# Designing a minibinder against a Myxococcia acyl carrier protein

How does a small protein grip a surface where greasy side chains sit among carboxylates? This site on an acyl carrier protein from Myxococcia, possibly one domain of a longer chain, mixes leucine and valine with aspartate and glutamate. A binder must cover the nonpolar patches without leaving charges buried and unpaired.

Target: MGSQGPDIDRTAFTEPISTERGTAMIARDELLNTFRRIASEVAEKEIPLPTETTPISDLGIDSLGMLEIVGSMEREFQIQIPDDQLVGISTVAQLVDLVQKRTDKVA

Starting 70-residue binder: PEELTIEELAELIFNSDNFEFELEAIFFRFYFRKNGLDYRGFTYEEALEEVRREFGEEYEEIVERYRRRR

Predicted starting complex, target first:
């Protein structure tokens, strides 16, 4: 949107652009799709569409595989995730949240 | 502080339902970064053996403490 005309936001809606995924962040759906693609390669099998609270281990991915996924996402999005931020990461939602936060700083 | 020891990180996840998964990830991350290794070059079993060889008693003590809690 090049101008702040009322054509979009008269709208309307309660969602100002600056607070939504469309302003500064890689779309969460894109991150989830990237996760599934990489996870399928690591697990060498098709990964079901996870609910975001699904533990990564329930996808048949061990802890080393999770780190391979993390490393691949770091390379694809050109981010680095500090070791202390990986503590307690065991679900898809947690991993995607972390990656999304790190990509925000790049933008 | 920003850099916690392995013991301190393990304490943060001690009550996790996924403790062993999360603990393994901590040790793999530390081991592979310390040695400049690529995860893709290892099977899970090979990586776990390396962690046990490198960190041996520390790793086993943490695992035993978790198992005794159960």
């Amino acid at each position: 949107m090049g101008s702040q005309g009322p054509d979009i936001d008269r709208t309307a809606f309660t969602e100002p652009i600056s607070t939504e995924r469309g302003t500064a962040m890689i779309a969460r759906d894109e991150l989830l799709n990237t996760f599934r693609r990489i996870a399928s390669e690591v697990a060498e099998k098709e990964i079901p569409l996870p609910t975001e609270t699904t533990p990564i281990s329930d996808l048949g991915i061990d802890s080393l595989g999770m780190l391979e996924i993390v490393g691949s996402m770091e390379r694809e999005f050109q981010i680095q995730i500090p070791d202390d931020q990986l503590v307690g990461i065991s679900t898809v939602a947690q991993l995607v949240d972390l990656v999304q936060k790190r990509t925000d700083k790049v933008a | 502080p920003e850099e916690l020891t392995i013991e301190e990180l393990a304490e943060l996840i001690f009550n996790s339902d996924n403790f062993e998964f999360e603990l393994e990830a901590i040790f793999f991350r530390f081991y592979f970064r310390k040695n400049g290794l690529d995860y893709r070059g290892f099977t899970y079993e090979e990586a776990l053996e390396e962690v046990r060889r490198e960190f041996g008693e520390e790793y086993e003590e943490i695992v035993e403490r978790y198992r005794r809690r159960r």

All structures and outcomes here are model predictions, and none has been tested experimentally. Each round mutates the running best, initially the starting binder, and is judged against it. Residues mentioned with numbers below 50 are the binder's; the rest are the target's.

## Round 1: Y44L

Y44, in the binder's third helix, rests against target D62. Once Y44L is introduced, the design becomes a weaker binder in the prediction and is dropped.

Leucine still reaches D62, but binder N18 loses its hydrogen bond to target S90 as other contacts shift. Tyrosine's broad ring and hydroxyl may suit this polar edge better.

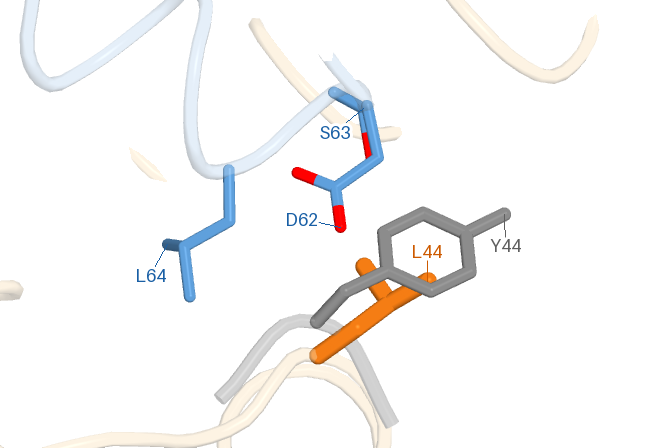
Y44L near target D62, S63 and L64, with the old side chain gray, the new one orange and target residues blue. In every panel, a dashed line is a polar contact in that particular model; only those that persist from model to model count as bonds in the text.

## Round 2: L9Y

L9, in the first helix, touches target V87. If L9Y is introduced, the predicted verdict for binding is essentially no change, so leucine stays.

Tyrosine keeps V87 and adds D84, a reminder that an extra contact need not bring a benefit.

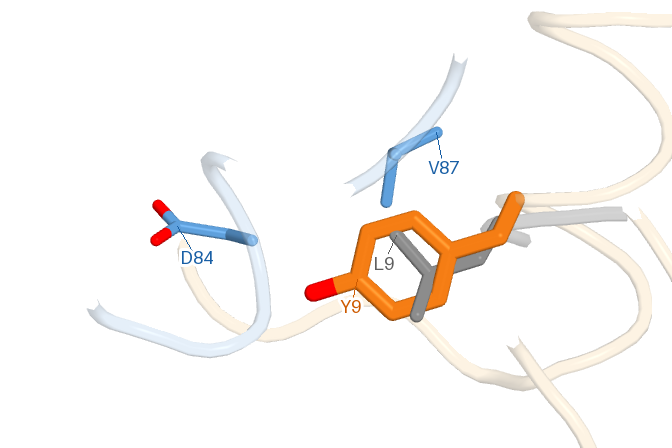
L9Y beside target D84 and V87.

## Round 3: L12V

L12, one turn along, also meets target V87. The sequence containing L12V is predicted to bind about as tightly as before and is not kept.

Valine maintains the contact and binder I13 joins it, perhaps compensating for the shorter side chain.

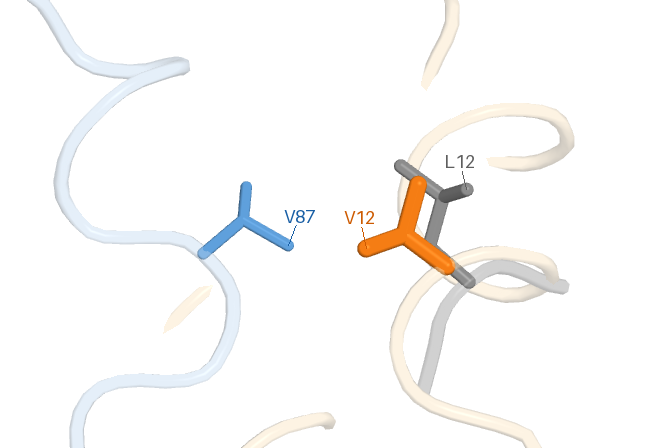
L12V beside target V87.

## Round 4: E22Y/A25H

In the second helix, E22 touches target G88 and hydrogen-bonds to S90, while A25 only grazes S63, M66 and L67. Should E22Y/A25H be adopted, the target is expected to be held about equally tightly. The running best stands.

Y22 hydrogen-bonds to the I89 backbone and H25 settles against M66 and L67, but both E22 and N18 contacts with S90 disappear. Gains and losses may cancel.

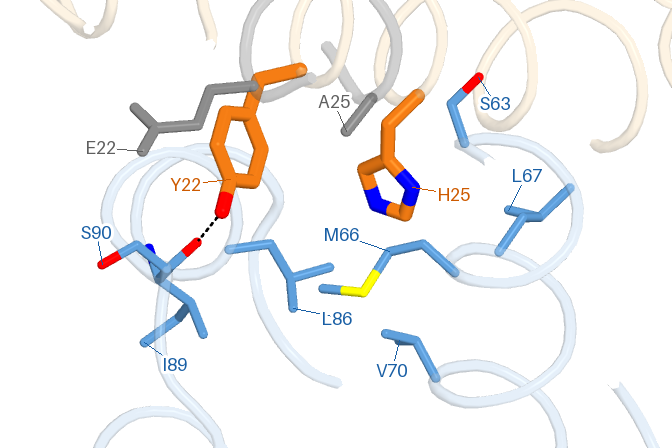
E22Y/A25H with target S63, M66, L67, V70, L86, I89 and S90.

## Round 5: I13Y/E24M

First-helix I13 skims target V87 and G88, and second-helix E24 hydrogen-bonds to S63. Once I13Y/E24M is introduced, the modelled binder becomes much weaker, and the pair is discarded.

The binder shifts on the target, with Y13 against V87 and M24 against L64. Methionine cannot replace glutamate's hydrogen bond, though the bulky tyrosine could equally be responsible.

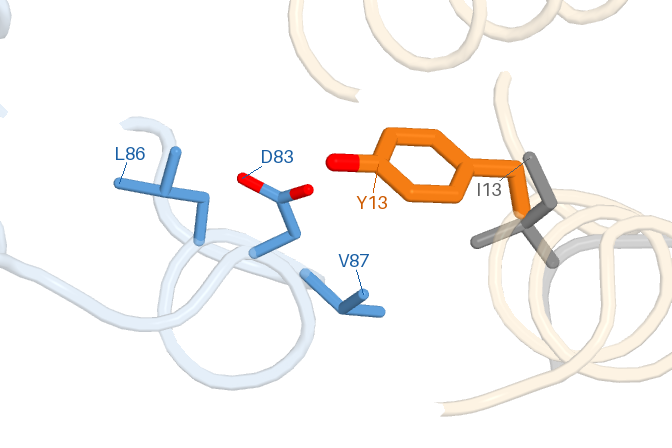
I13Y near target D83, L86 and V87, with the old binder overlaid on the new pose.

## Round 6: F32P/R33Q/T43I

On the second helix, F32 contacts target L64 and R33 forms a salt bridge with D83; loop residue T43 brushes L64. If F32P/R33Q/T43I is introduced, the computed verdict is severe impairment, and the set is rejected.

The binder can no longer be placed reliably. Proline tends to break helices and glutamine lacks arginine's charge, so there are several plausible causes.

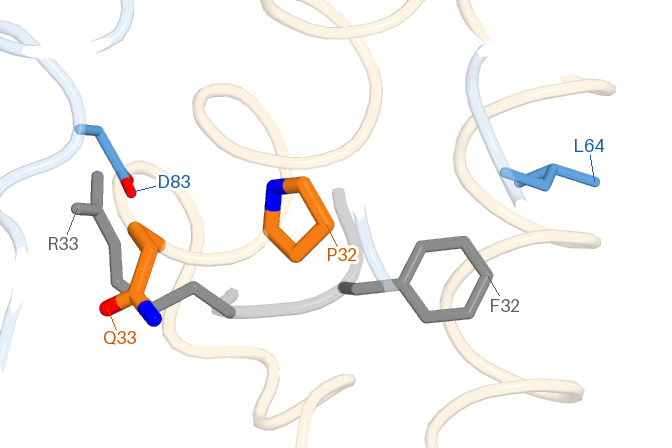
R33Q and F32P with target L64 and D83.

## Round 7: F21R/A25I

Second-helix F21 lies across target I56, S57, D62, S63, M66 and S90, while A25 scarcely reaches S63, M66 and L67. The sequence containing F21R/A25I is predicted to bind more tightly and becomes the running best.

R21 runs along S57, D62 and S63 and hydrogen-bonds to the I61 backbone. I25 meets S63, L67 and L86, and binder L9 moves from V87 toward D83. Arginine plausibly suits the polar rim while isoleucine fills space that alanine left open, but their contributions cannot be separated.

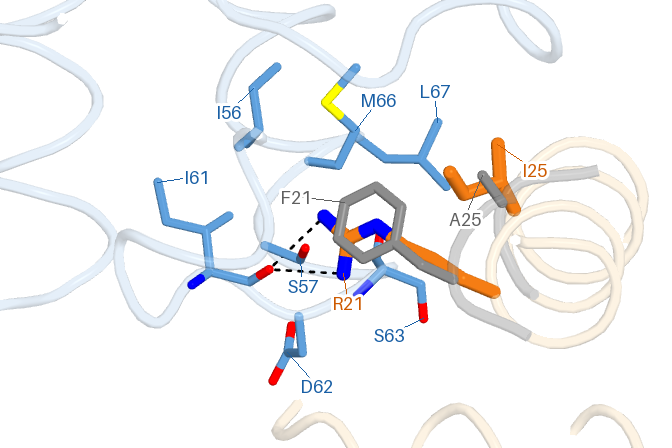
F21R/A25I with target I56, S57, I61, D62, S63, M66 and L67.

## Round 8: N18L/R21N/Y39F

Loop residue N18 now only brushes target S90, R21 bonds to the I61 backbone, and loop residue Y39 covers L64, L67 and E68. Should N18L/R21N/Y39F be adopted, the predicted hold on the target is far weaker, so the mutations are abandoned.

No trustworthy arrangement emerges. Asparagine may be too short to stand in for arginine, though losing polar groups at 18 and 39 could also matter.

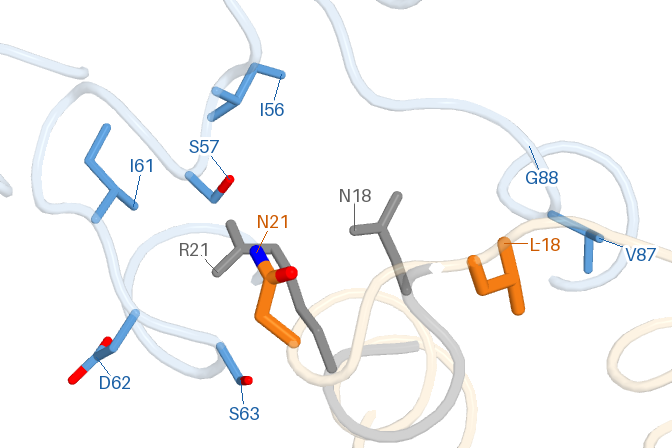
R21N and N18L with target I56, S57, I61, D62, S63, V87 and G88.

## Round 9: F30M

F30, in the second helix, makes only glancing contact with target D83. Once F30M is introduced, the design becomes a much weaker predicted binder, and phenylalanine stays.

M30 has no consistent partner on the target, while binder I25 and F28 lose L67, and I25 also loses L86. The effect looks indirect: the ring may brace the binder's fold and so position its binding helix.

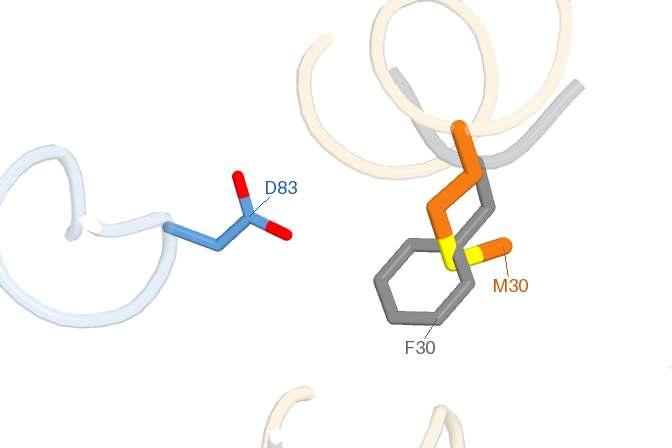
F30M near target D83.

## Round 10: E2P/L4K/E22Q

In the N-terminal loop, E2 grazes target D83 and L4 touches D84; second-helix E22 now just skims V87. If E2P/L4K/E22Q is introduced, the predicted verdict is improvement, and all three mutations are carried forward.

K4 forms a salt bridge with D84, Q22 hydrogen-bonds to the V87 backbone, and P2 makes no lasting contact. Removing two negative charges and adding a positive one probably suits this acidic surface, though no single mutation can be credited.

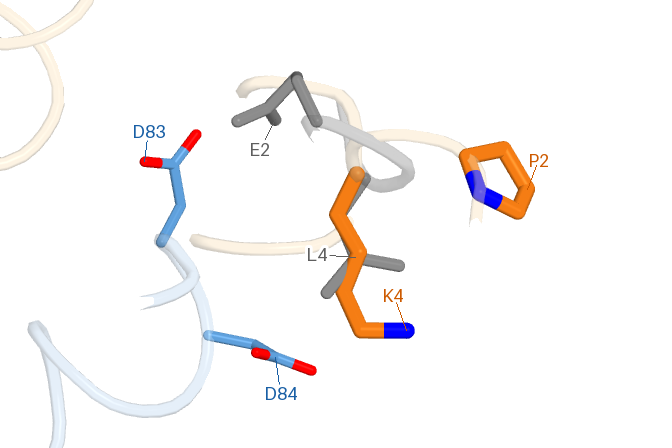
L4K and E2P beside target D83 and D84.

## Round 11: L9Y/R21L

L9 now lies against target D83 and D84, and R21 spans S57, D62 and S63 while bonding to I61. The sequence containing L9Y/R21L binds far more loosely in the model and is set aside.

Y9 adds V87, but L21 retains only S63 and loses the hydrogen bond. Since L9Y alone was neutral, suspicion falls on R21L, although that earlier test used a different background.

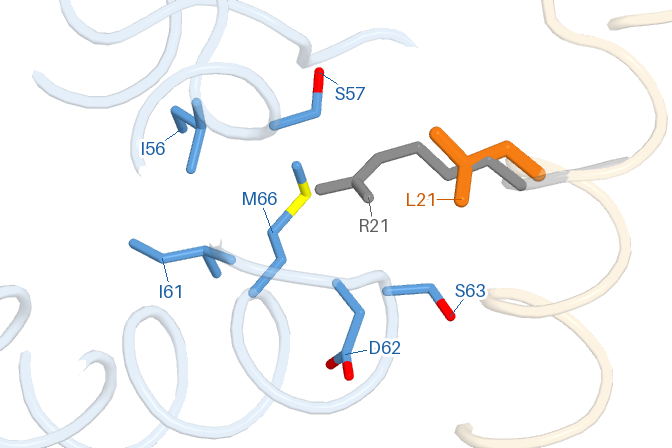
R21L with target I56, S57, I61, D62, S63 and M66.

## Round 12: L9R/R21Q/F28Y

L9 borders target D83 and D84, R21 engages the rim around I61, and second-helix F28 covers S63, L64 and L67. Should L9R/R21Q/F28Y be adopted, the target is expected to be held much more weakly. None is retained.

The binder's placement becomes uncertain. Glutamine lacks arginine's reach and charge, and tyrosine may push a hydroxyl into a leucine patch.

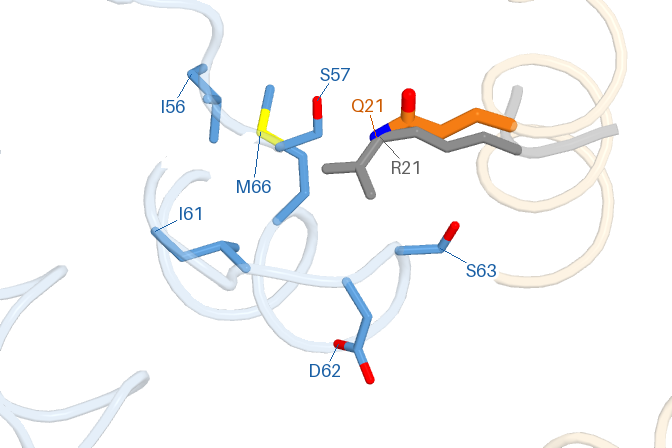
R21Q with target I56, S57, I61, D62, S63 and M66.

## Round 13: K4F/F30L

K4 pairs with target D84, while F30 sits at the fringe of D83. Once K4F/F30L is introduced, the computed binder becomes much weaker, leaving the running best unchanged.

F4 touches D84 but cannot form a salt bridge, and L30 has no stable target contact. Both the lost charge and the lost ring at 30 could contribute.

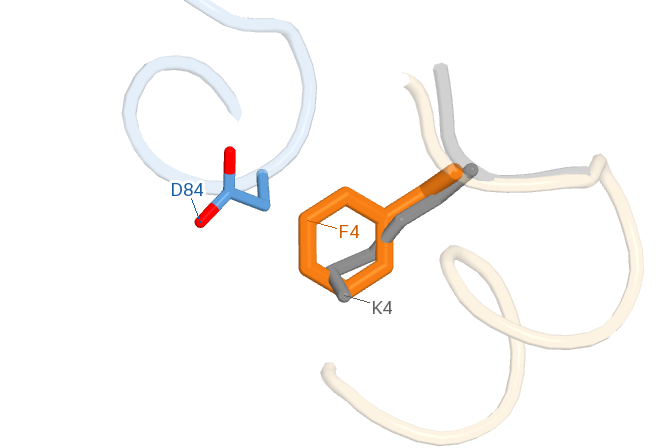
K4F beside target D84.

## Round 14: F30L/R33Q/Y39N

F30 brushes target D83, R33 forms a salt bridge with it, and Y39 covers L64, L67 and E68. If F30L/R33Q/Y39N is introduced, the modelled verdict is impairment, and the set is dropped.

L30 and Q33 make no persistent contact, and N39 keeps only E68. Binder F32 picks up L67 as I25 and F28 lose it. A missing charge pair and poorer leucine coverage are plausible costs.

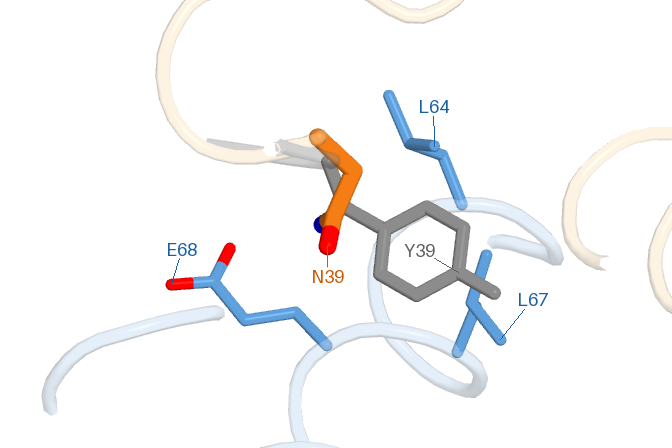
Y39N beside target L64, L67 and E68.

## Round 15: L9R/I25F/F30A

L9 contacts target D83 and D84, I25 nestles among S63, M66, L67 and L86, and F30 grazes D83. The sequence containing L9R/I25F/F30A is predicted to bind far more loosely and is rejected.

R9 forms salt bridges with both aspartates and F25 reaches V70, while A30 stays clear of the target. Those attractive contacts may be outweighed by a cavity where F30 stood, or by crowding at 25.

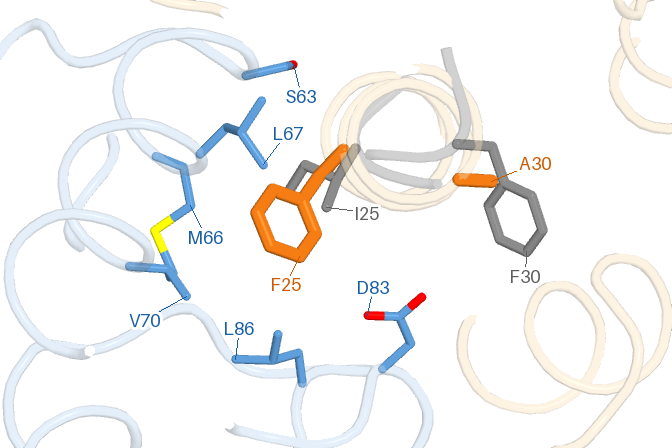
I25F and F30A with target S63, M66, L67, V70, D83 and L86.

## Round 16: K4R/I26L

K4 forms its salt bridge with target D84, and second-helix I26 touches V87. Should K4R/I26L be adopted, the predicted hold is weaker, so both original residues stay.

The replacements preserve those interactions, yet binder I25 and F28 lose L67 and Y39 loses L64. Even conservative swaps may nudge the helix away from the hydrophobic patch.

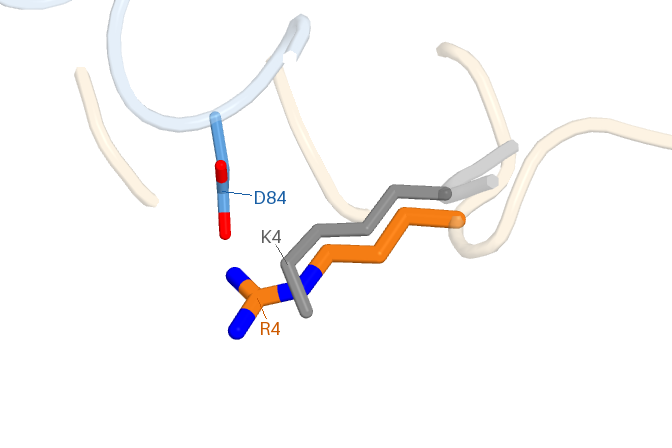
K4R beside target D84.

## Round 17: F14L

F14, in the first helix, has no regular contact with the target. Once F14L is introduced, the design becomes a tighter predicted binder and the new running best.

L14 also stays off the target, but binder E3 gains a hydrogen bond to the D83 backbone and Q22 settles against V87. Direct contacts at 14 explain nothing; a small adjustment within the binder may be responsible.

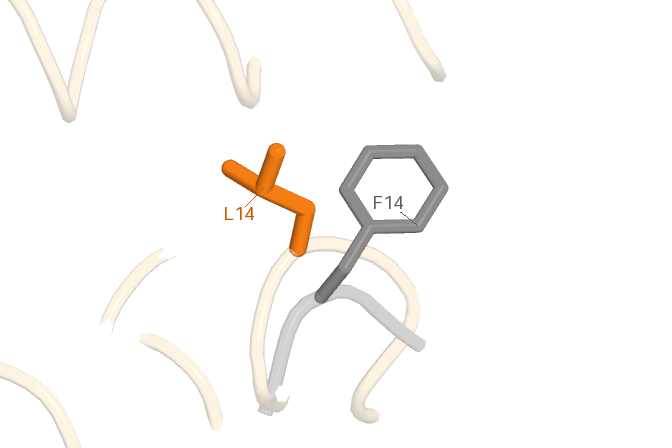
F14L, with no target residue close enough to be drawn.

## Round 18: Y39A/R40P/F42M

In the loop after the second helix, Y39 covers target L64, L67 and E68, R40 touches E68 near the like-charged R75, and F42 skims L64. If Y39A/R40P/F42M is introduced, the computed verdict is impairment, and the set is not kept.

A39 loses tyrosine's contacts, P40 meets L64, and M42 remains marginal. Any relief from repulsion with R75 seems insufficient to offset the lost ring or an altered loop.

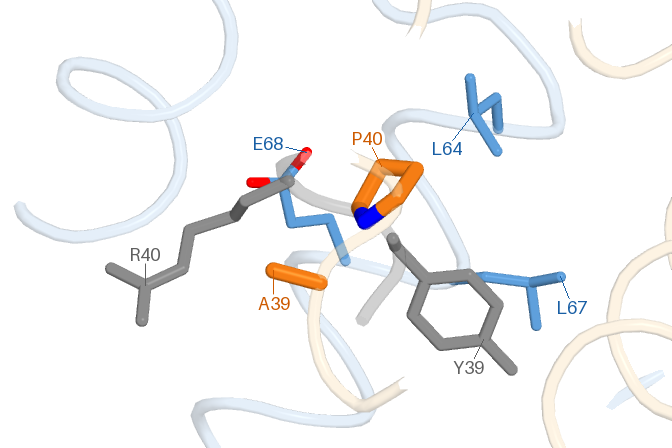
R40P and Y39A with target L64, L67 and E68.

## The overall best design

The best design carries E2P/L4K/F14L/F21R/E22Q/A25I. It is predicted to bind far better than the starting binder, with a confidently modelled interface.

Final sequence: PPEKTIEELAELILNSDNFERQLEIIFFRFYFRKNGLDYRGFTYEEALEEVRREFGEEYEEIVERYRRRR

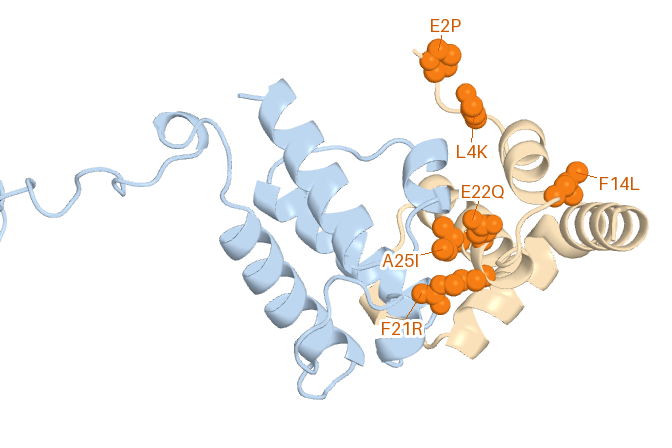
The final complex, with the target pale blue, the binder pale orange and side chains that differ from the start as orange spheres.

## What this target wants

The predictions favor a hydrophobic center with well-placed polar partners around it. On the binder, aromatic F28, F32 and Y39 cover the target's L64 and L67 patch, branched I25 meets L86, and I13 and I26 contact V87. Y44 is preferred over leucine beside D62.

Around the edge, the favored designs pair positive side chains with target acids: K4 with D84, R33 with D83, and R29, which was never varied, with E74 and D83. Long, polar R21 hydrogen-bonds to the I61 backbone, Q22 to the V87 backbone, and E24 to S63. Away from direct contact, the models favor phenylalanine at 30 and leucine at 14.

The predictions argue against replacing F30, shortening R21, removing the ring at 39, neutralizing K4 or R33, and putting proline in the binding helix. Apart from F30M, these warnings rest on combined mutations and are less certain individually. Extra contacts alone are a poor guide, especially when they come with a loss of coverage on the target's leucines.